# Designing a minibinder against a bacterial 4Fe-4S Mo/W bis-MGD-type domain-containing protein

The target is a bacterial 4Fe-4S Mo/W bis-MGD-type domain-containing protein.

Target sequence: MEKRDLTCIGCPLGCQITVTMENGEVTDVKGNTCPRGDKYAREEVTNPTRVVTSIVKVEGGNLAAVSVKTKDVIPKGKIFDILDEIKPVVVKAPVKIGDVIVPNVAGTGVDVIATKNIQAV

Starting binder sequence: DEKMVALFEEYMEMVMEMESPEAAEEAMQIVFETFMDAAPPSLRRRIRRIHRRYMRRLRRKFAHQ

Computed backbone of the complex, before any changes:
Amino acid sequence: MEKRDLTCIGCPLGCQITVTMENGEVTDVKGNTCPRGDKYAREEVTNPTRVVTSIVKVEGGNLAAVSVKTKDVIPKGKIFDILDEIKPVVVKAPVKIGDVIVPNVAGTGVDVIATKNIQAV
Amino acid sequence: DEKMVALFEEYMEMVMEMESPEAAEEAMQIVFETFMDAAPPSLRRRIRRIHRRYMRRLRRKFAHQ
Repeated sequence: MEKRDLTCIGCPLGCQITVTMENGEVTDVKGNTCPRGDKYAREEVTNPTRVVTSIVKVEGGNLAAVSVKTKDVIPKGKIFDILDEIKPVVVKAPVKIGDVIVPNVAGTGVDVIATKNIQAV
Repeated sequence: DEKMVALFEEYMEMVMEMESPEAAEEAMQIVFETFMDAAPPSLRRRIRRIHRRYMRRLRRKFAHQ
């Protein structure tokens, strides 16, 4: 039996939730105020999601690489696939915050966007 | 596995090409944290060891500035 403590992000209340697990399966969820909190807790312990941050090579810029992130959360199990897909990508300066660097990364339906401005040199 | 470690090293080499020490340290931290999050537990020690090696290289590169 294993217990995981979470803070719900599904609504502004931020409920403190305790998830009980057995053999990798969720057996109980306590502390949620609404059904959305229960669903969030079960999914977080079994299929966690993350905003992924990385870097992409830049040609002709004042910096050799630009920081990027996924526009929204993606399954944690996809992080390596995303990093592998991004690695060969090279963009040309200038780069602006919000520019789509890799659309629909790793088939997630989520775009990878730049988080920094890079000026052309 | 070996693919993940190799990919991490490729990202670390990209960081080493940066000209700004502040930007390089920030980028290295971003890459390190993302790979630690993605890596299976069996690879965490290797990734930390590689990260420490690259941190030392980065310090040396900019120590001659």

All structures and outcomes are computed rather than measured, with each effect drawn from a comparison of predicted interfaces.

## 1. Met4, Tyr11 and Met14

What happens if the binder's first helix changes methionine 4 to leucine, tyrosine 11 to valine and methionine 14 to glutamate?

Prediction: Binding is greatly reduced, and no reliable bound arrangement emerges. Originally, Met4 rests on target Phe80, while Tyr11 and Met14 share target Ile55 and Lys87. Tyr11 also hydrogen-bonds to the target backbone at Leu83 and Lys87. Valine cannot supply those bonds and glutamate brings charge to a greasy surface, so both may contribute.

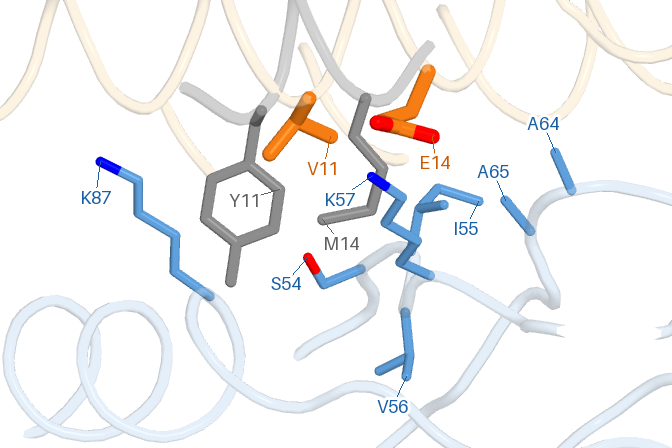
Tyrosine 11 to valine and methionine 14 to glutamate near target Ile55, Lys57 and Lys87, with old side chains gray, new ones orange and target residues blue. Throughout, dashed lines are the polar contacts of just the one model drawn; the discussion ignores those that don't recur across predictions.

## 2. Glu17

Does it matter if the binder changes only glutamate 17 to alanine?

Prediction: The calculation disfavors this variant. Glu17, at the end of the first helix, forms a salt bridge with target Lys57, whereas the short, uncharged alanine makes no lasting contact. Losing the charge pair is the likely cost.

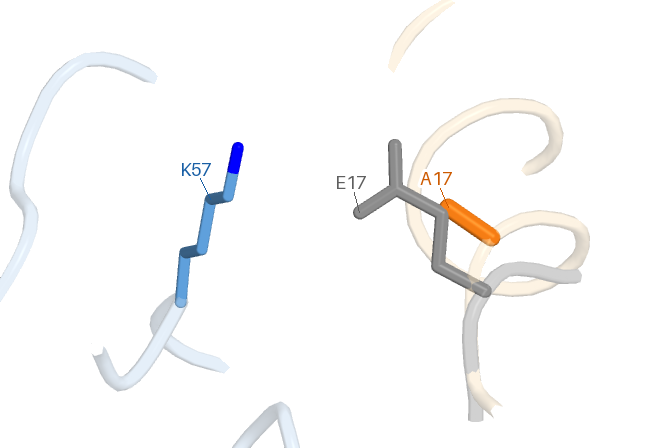
Glutamate 17 to alanine beside target Lys57.

## 3. Met4, Tyr11 and Phe35

How does the binder fare with methionine 4 to leucine, tyrosine 11 to glutamate and phenylalanine 35 to tyrosine?

Prediction: Binding is sharply reduced, leaving the binder's placement uncertain. Tyr11 and the second helix's Phe35 both lie against target Leu83 in the starting design. Adding a carboxylate and a hydroxyl around that nonpolar side chain is plausibly costly, though their effects cannot be separated.

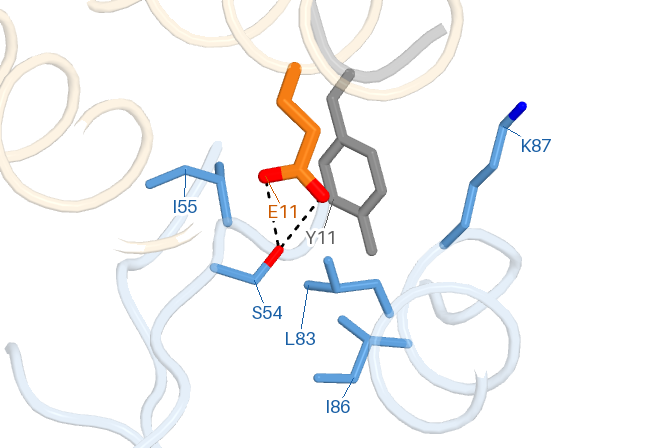
Tyrosine 11 to glutamate near target Ile55, Leu83 and Lys87.

## 4. Leu7, Val15 and Ser20

What follows from changing the binder's leucine 7 to lysine, valine 15 to alanine and serine 20 to alanine?

Prediction: This variant is strongly disfavored. Leu7, in the first helix, nestles among target Phe80, Leu83, Asp84 and Lys87. Lysine exchanges that packing for a salt bridge to Asp84, apparently a poor trade even though binder Phe35 and Ala38 now reach Phe80. Positions 15 and 20 only graze the target before and after, making them less likely causes.

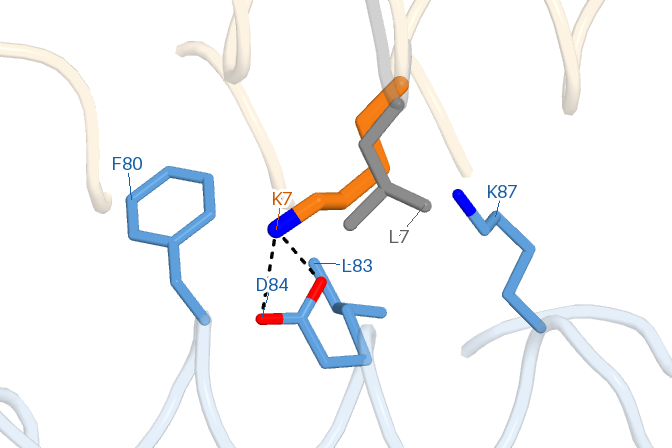
Leucine 7 to lysine among target Phe80, Leu83, Asp84 and Lys87.

## 5. Met4 and Leu7

What about methionine 4 to isoleucine with leucine 7 to tyrosine, a helical turn apart on the binder?

Prediction: Binding is greatly reduced. Ile4 still meets target Phe80. Tyr7 hydrogen-bonds to target Asp84 and leans on Lys87, but gives up leucine's packing against Phe80 and Leu83. Binder Phe35 and Ala38 gain contact with Phe80, yet Tyr11 loses its bond to the Lys87 backbone and Ala27 leaves target Ile55. The larger ring may be shifting the whole interface.

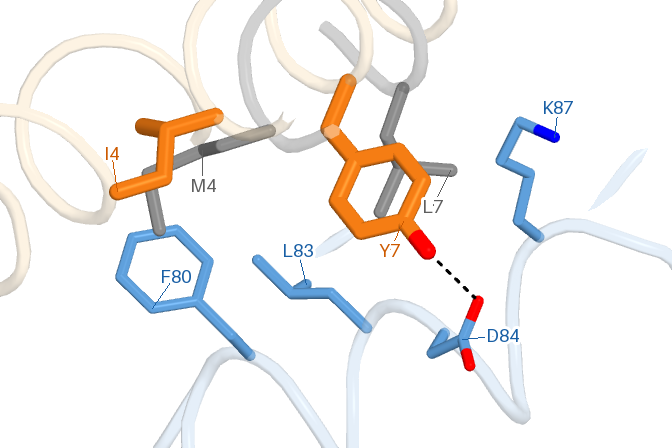
Leucine 7 to tyrosine and methionine 4 to isoleucine near target Phe80, Leu83, Asp84 and Lys87.

## 6. Tyr11 and Ala27

How does the binder respond to tyrosine 11 to glutamine and alanine 27 to histidine?

Prediction: The calculation strongly disfavors the pair and finds no dependable complex. Both original residues touch target Ile55, from different helices. Glutamine can form hydrogen bonds but lacks tyrosine's reach and flat packing surface, which may explain the loss. Histidine's share is unknown.

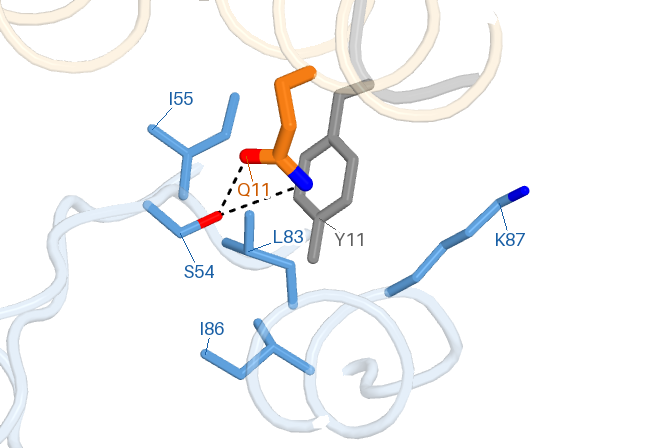
Tyrosine 11 to glutamine near target Ile55, Leu83 and Lys87.

## 7. Tyr11 and Met14

What if the binder changes tyrosine 11 to leucine and methionine 14 to leucine?

Prediction: Binding is again sharply reduced, with no trustworthy placement. Leucine keeps both sites hydrophobic, so greasiness alone seems insufficient. It offers neither Tyr11's hydroxyl for the target backbone nor Met14's flexible reach across target Ile55, Lys57 and Lys87.

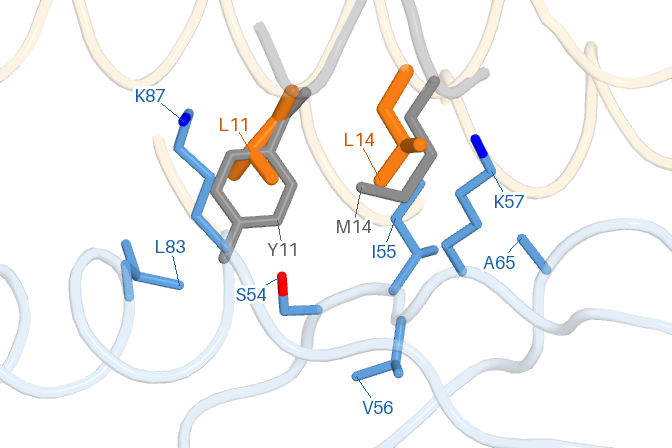
Tyrosine 11 to leucine and methionine 14 to leucine near target Ile55, Lys57, Leu83 and Lys87.

## 8. Ser20, Ala27 and Asp37

Where do serine 20 to aspartate, alanine 27 to asparagine and aspartate 37 to phenylalanine leave the binder?

Prediction: Binding is essentially unchanged. In the second helix, Asp37's salt bridges to target Arg50 and Lys76 give way to a ring lying against those residues and Ile79. Binder Asp20 settles against target Leu63, and Asn27 keeps the contact with target Ile55. New packing may offset the lost charge pairs. These changes are not kept.

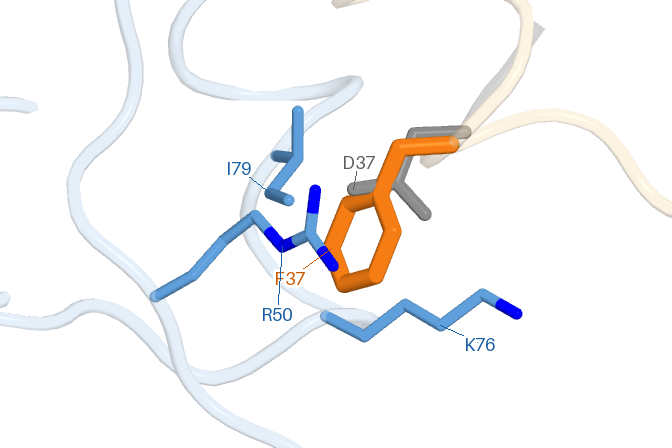
Aspartate 37 to phenylalanine beside target Arg50, Lys76 and Ile79.

## 9. Ala27

What does alanine 27 to lysine do by itself in the binder's second helix?

Prediction: Binding stays about the same. Lysine retains alanine's contact with target Ile55 and extends to Val66, presumably using its hydrocarbon stem. There seems to be room here but little reward for filling it. The starting sequence remains the best design so far.

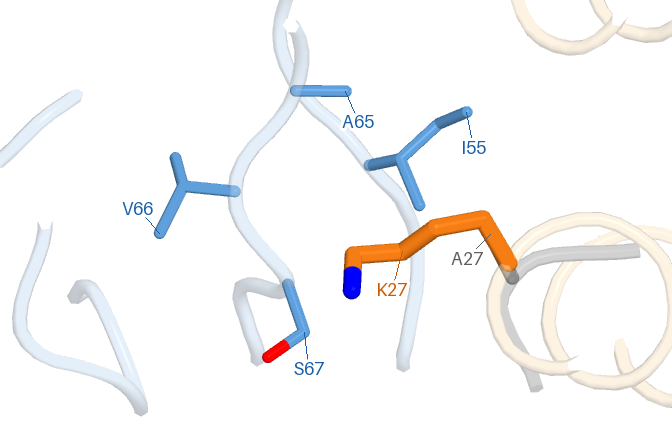
Alanine 27 to lysine near target Ile55 and Val66.

## 10. Lys3 and Glu19

What comes of changing the binder's lysine 3 to arginine and glutamate 19 to glutamine?

Prediction: Binding is improved. Lys3 only brushes target Phe80, but arginine, with its broad charged tip, lies against that ring and forms a salt bridge with target Asp84. In the binder's loop, Glu19 has no stable partner, whereas neutral glutamine contacts target Leu63 and hydrogen-bonds to the Ala64 backbone. Either change could account for the gain, and both are carried forward.

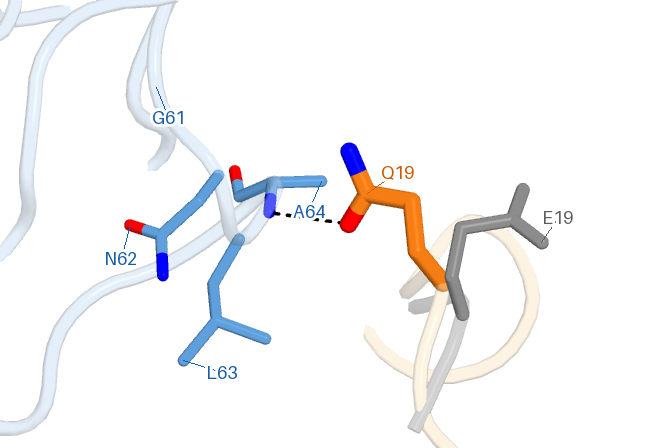
Glutamate 19 to glutamine beside target Leu63 and Ala64.

## 11. Leu7, Ser20 and Glu26

How does this updated binder take leucine 7 to glutamine, serine 20 to alanine and glutamate 26 to tyrosine?

Prediction: The variant is strongly disfavored, and it docks differently. Gln7 leaves the target's Phe80 and Leu83 patch for Leu63 and the Ala65 backbone. Tyr26 occupies the vacated patch, replacing Glu26's salt bridge to target Lys116, while position 20 skims target Lys76 instead of Leu63. Removing one hydrophobic side chain and adding another elsewhere may encourage the rearrangement.

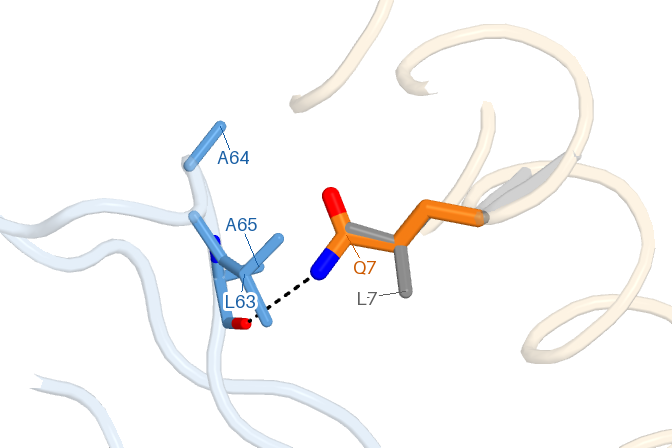
Leucine 7 to glutamine near target Leu63, Ala64 and Ala65, with the old binder laid onto the new pose.

## 12. Tyr11, Ser20 and Ile30

What is the effect of tyrosine 11 to lysine, serine 20 to leucine and isoleucine 30 to leucine in the binder?

Prediction: Binding is greatly reduced, and the complex cannot be modelled with confidence. Lysine removes the aromatic ring and would put positive charge near target Lys87. That is a likely cause, although reshaping Ile30, which sits on target Thr53 and Ser54, or enlarging loop residue 20 could contribute.

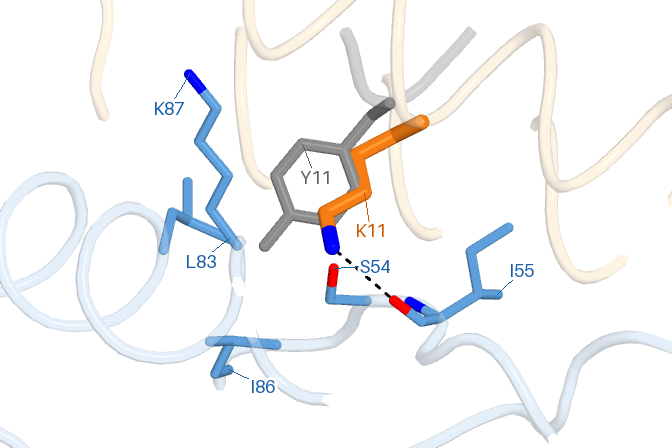
Tyrosine 11 to lysine near target Ile55, Leu83 and Lys87.

## 13. Arg3, Gln19 and Ser20

What happens with the binder's arginine 3 to tyrosine, glutamine 19 to glutamate and serine 20 to alanine?

Prediction: The calculation strongly disfavors this set. Tyr3 keeps neither of arginine's partners, target Phe80 and Asp84, and Glu19 loses glutamine's hold on target Leu63 and Ala64. Ala20, like serine, only skims Leu63. The result supports the value of Arg3 and Gln19 without separating them.

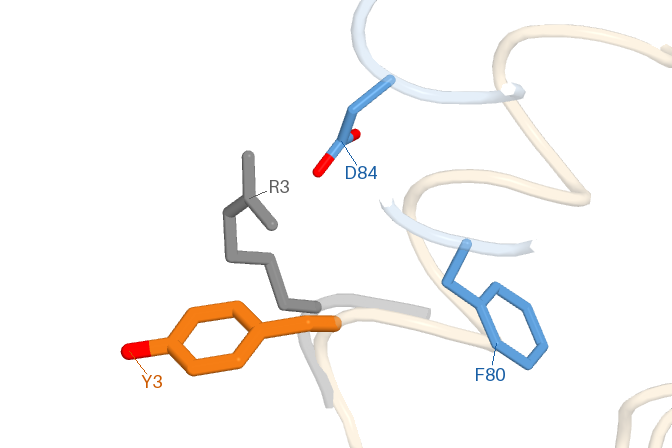
Arginine 3 to tyrosine near target Phe80 and Asp84.

## 14. Asp1

What does aspartate 1 to glycine do at the binder's amino terminus?

Prediction: Binding is improved, making this the best design so far. Neither residue has a persistent contact with the target, so the contacts do not explain the gain.

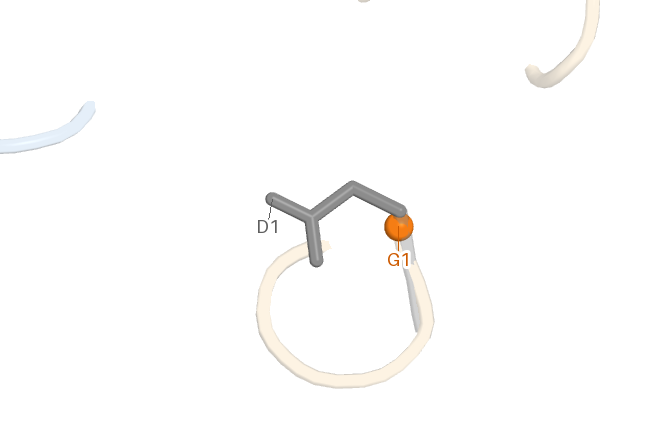
Aspartate 1 to glycine, with no target residue close enough to draw.

## 15. Glu10, Ala23 and Phe35

How do glutamate 10 to aspartate, alanine 23 to leucine and phenylalanine 35 to leucine affect the binder?

Prediction: Binding is sharply reduced. Each position keeps its target partner, respectively Lys87, Leu63 and Leu83. Elsewhere, however, binder Met14 loses packing against target Ala65, and Gln19 against target Leu63 and Ala64. The bulkier Leu23 might displace its neighbors from this target loop, but the smaller side chains at 10 and 35 could also matter.

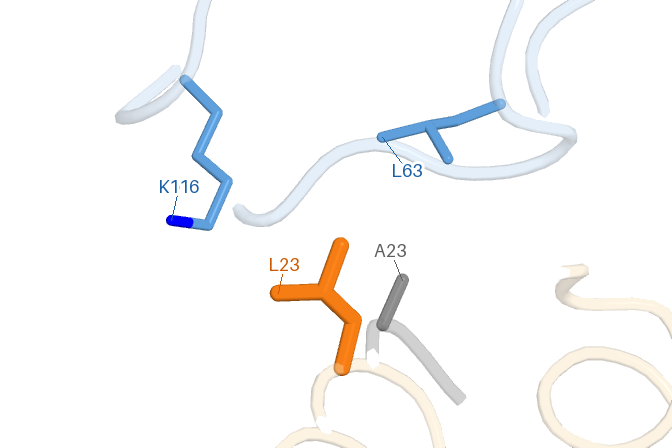
Alanine 23 to leucine near target Leu63 and Lys116.

## 16. Val15, Ala24 and Pro41

What results from valine 15 to alanine, alanine 24 to glycine and proline 41 to arginine, one in each binder helix?

Prediction: The calculation favors this variant, and all three changes are kept. Position 15 still only grazes target Ile55, and the other two make no regular contact. Binder Met18 gains packing on target Leu63 and Ala64. Meanwhile, binder Glu17 loses its salt bridge to Lys57, Gln19 its packing on Ala64, and Ala23 its contact with Leu63. The benefit may come indirectly from a resettled loop, with no single change identifiable as the cause.

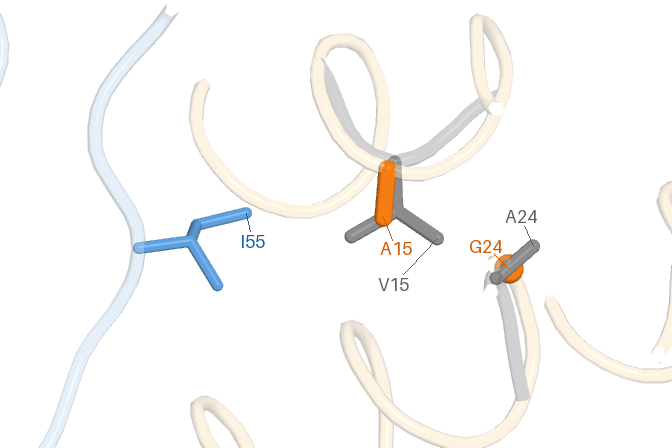
Valine 15 to alanine and alanine 24 to glycine, with target Ile55.

## The resulting design and its lessons

The best design overall is variant 16, combining aspartate 1 to glycine, lysine 3 to arginine, valine 15 to alanine, glutamate 19 to glutamine, alanine 24 to glycine and proline 41 to arginine. Its predicted binding is greatly improved over the start, and its interface is modelled with confidence.

Final binder sequence: GERMVALFEEYMEMAMEMQSPEAGEEAMQIVFETFMDAAPRSLRRRIRRIHRRYMRRLRRKFAHQ

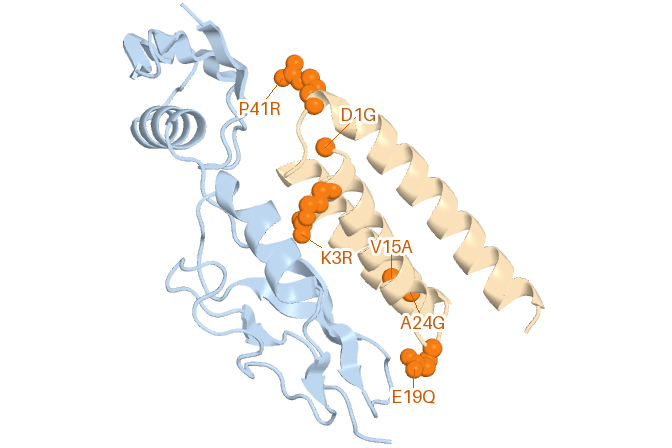
The whole final complex, with the target pale blue, the binder pale orange and side chains that differ from the start as orange spheres.

The predictions favor a hydrophobic center covering target Ile55, Phe80 and Leu83. Binder Leu7 supplies compact nonpolar packing, and Tyr11 a ring whose hydroxyl can reach the target backbone. Met4, Met14, Ile30, Val31 and Phe35 extend the packing, while Thr34 hydrogen-bonds to target Thr53.

At the edges, the favored binder has Arg3 against target Phe80 and Asp84, with flexible Met18 and neutral, hydrogen-bonding Gln19 at target Leu63 and Ala64. Glutamate is preferred to alanine at binder position 17, although its salt bridge is absent from the final model. Position 27 tolerates lysine, and position 37 accepts phenylalanine in the combination tried.

The predictions argue against lysine, glutamine or tyrosine at binder position 7, against replacing Tyr11, and against loosening the packing along target Leu63 to Ala65 without compensation. Each warning rests on variants with several changes, but together they favor preserving the center and refining its surroundings.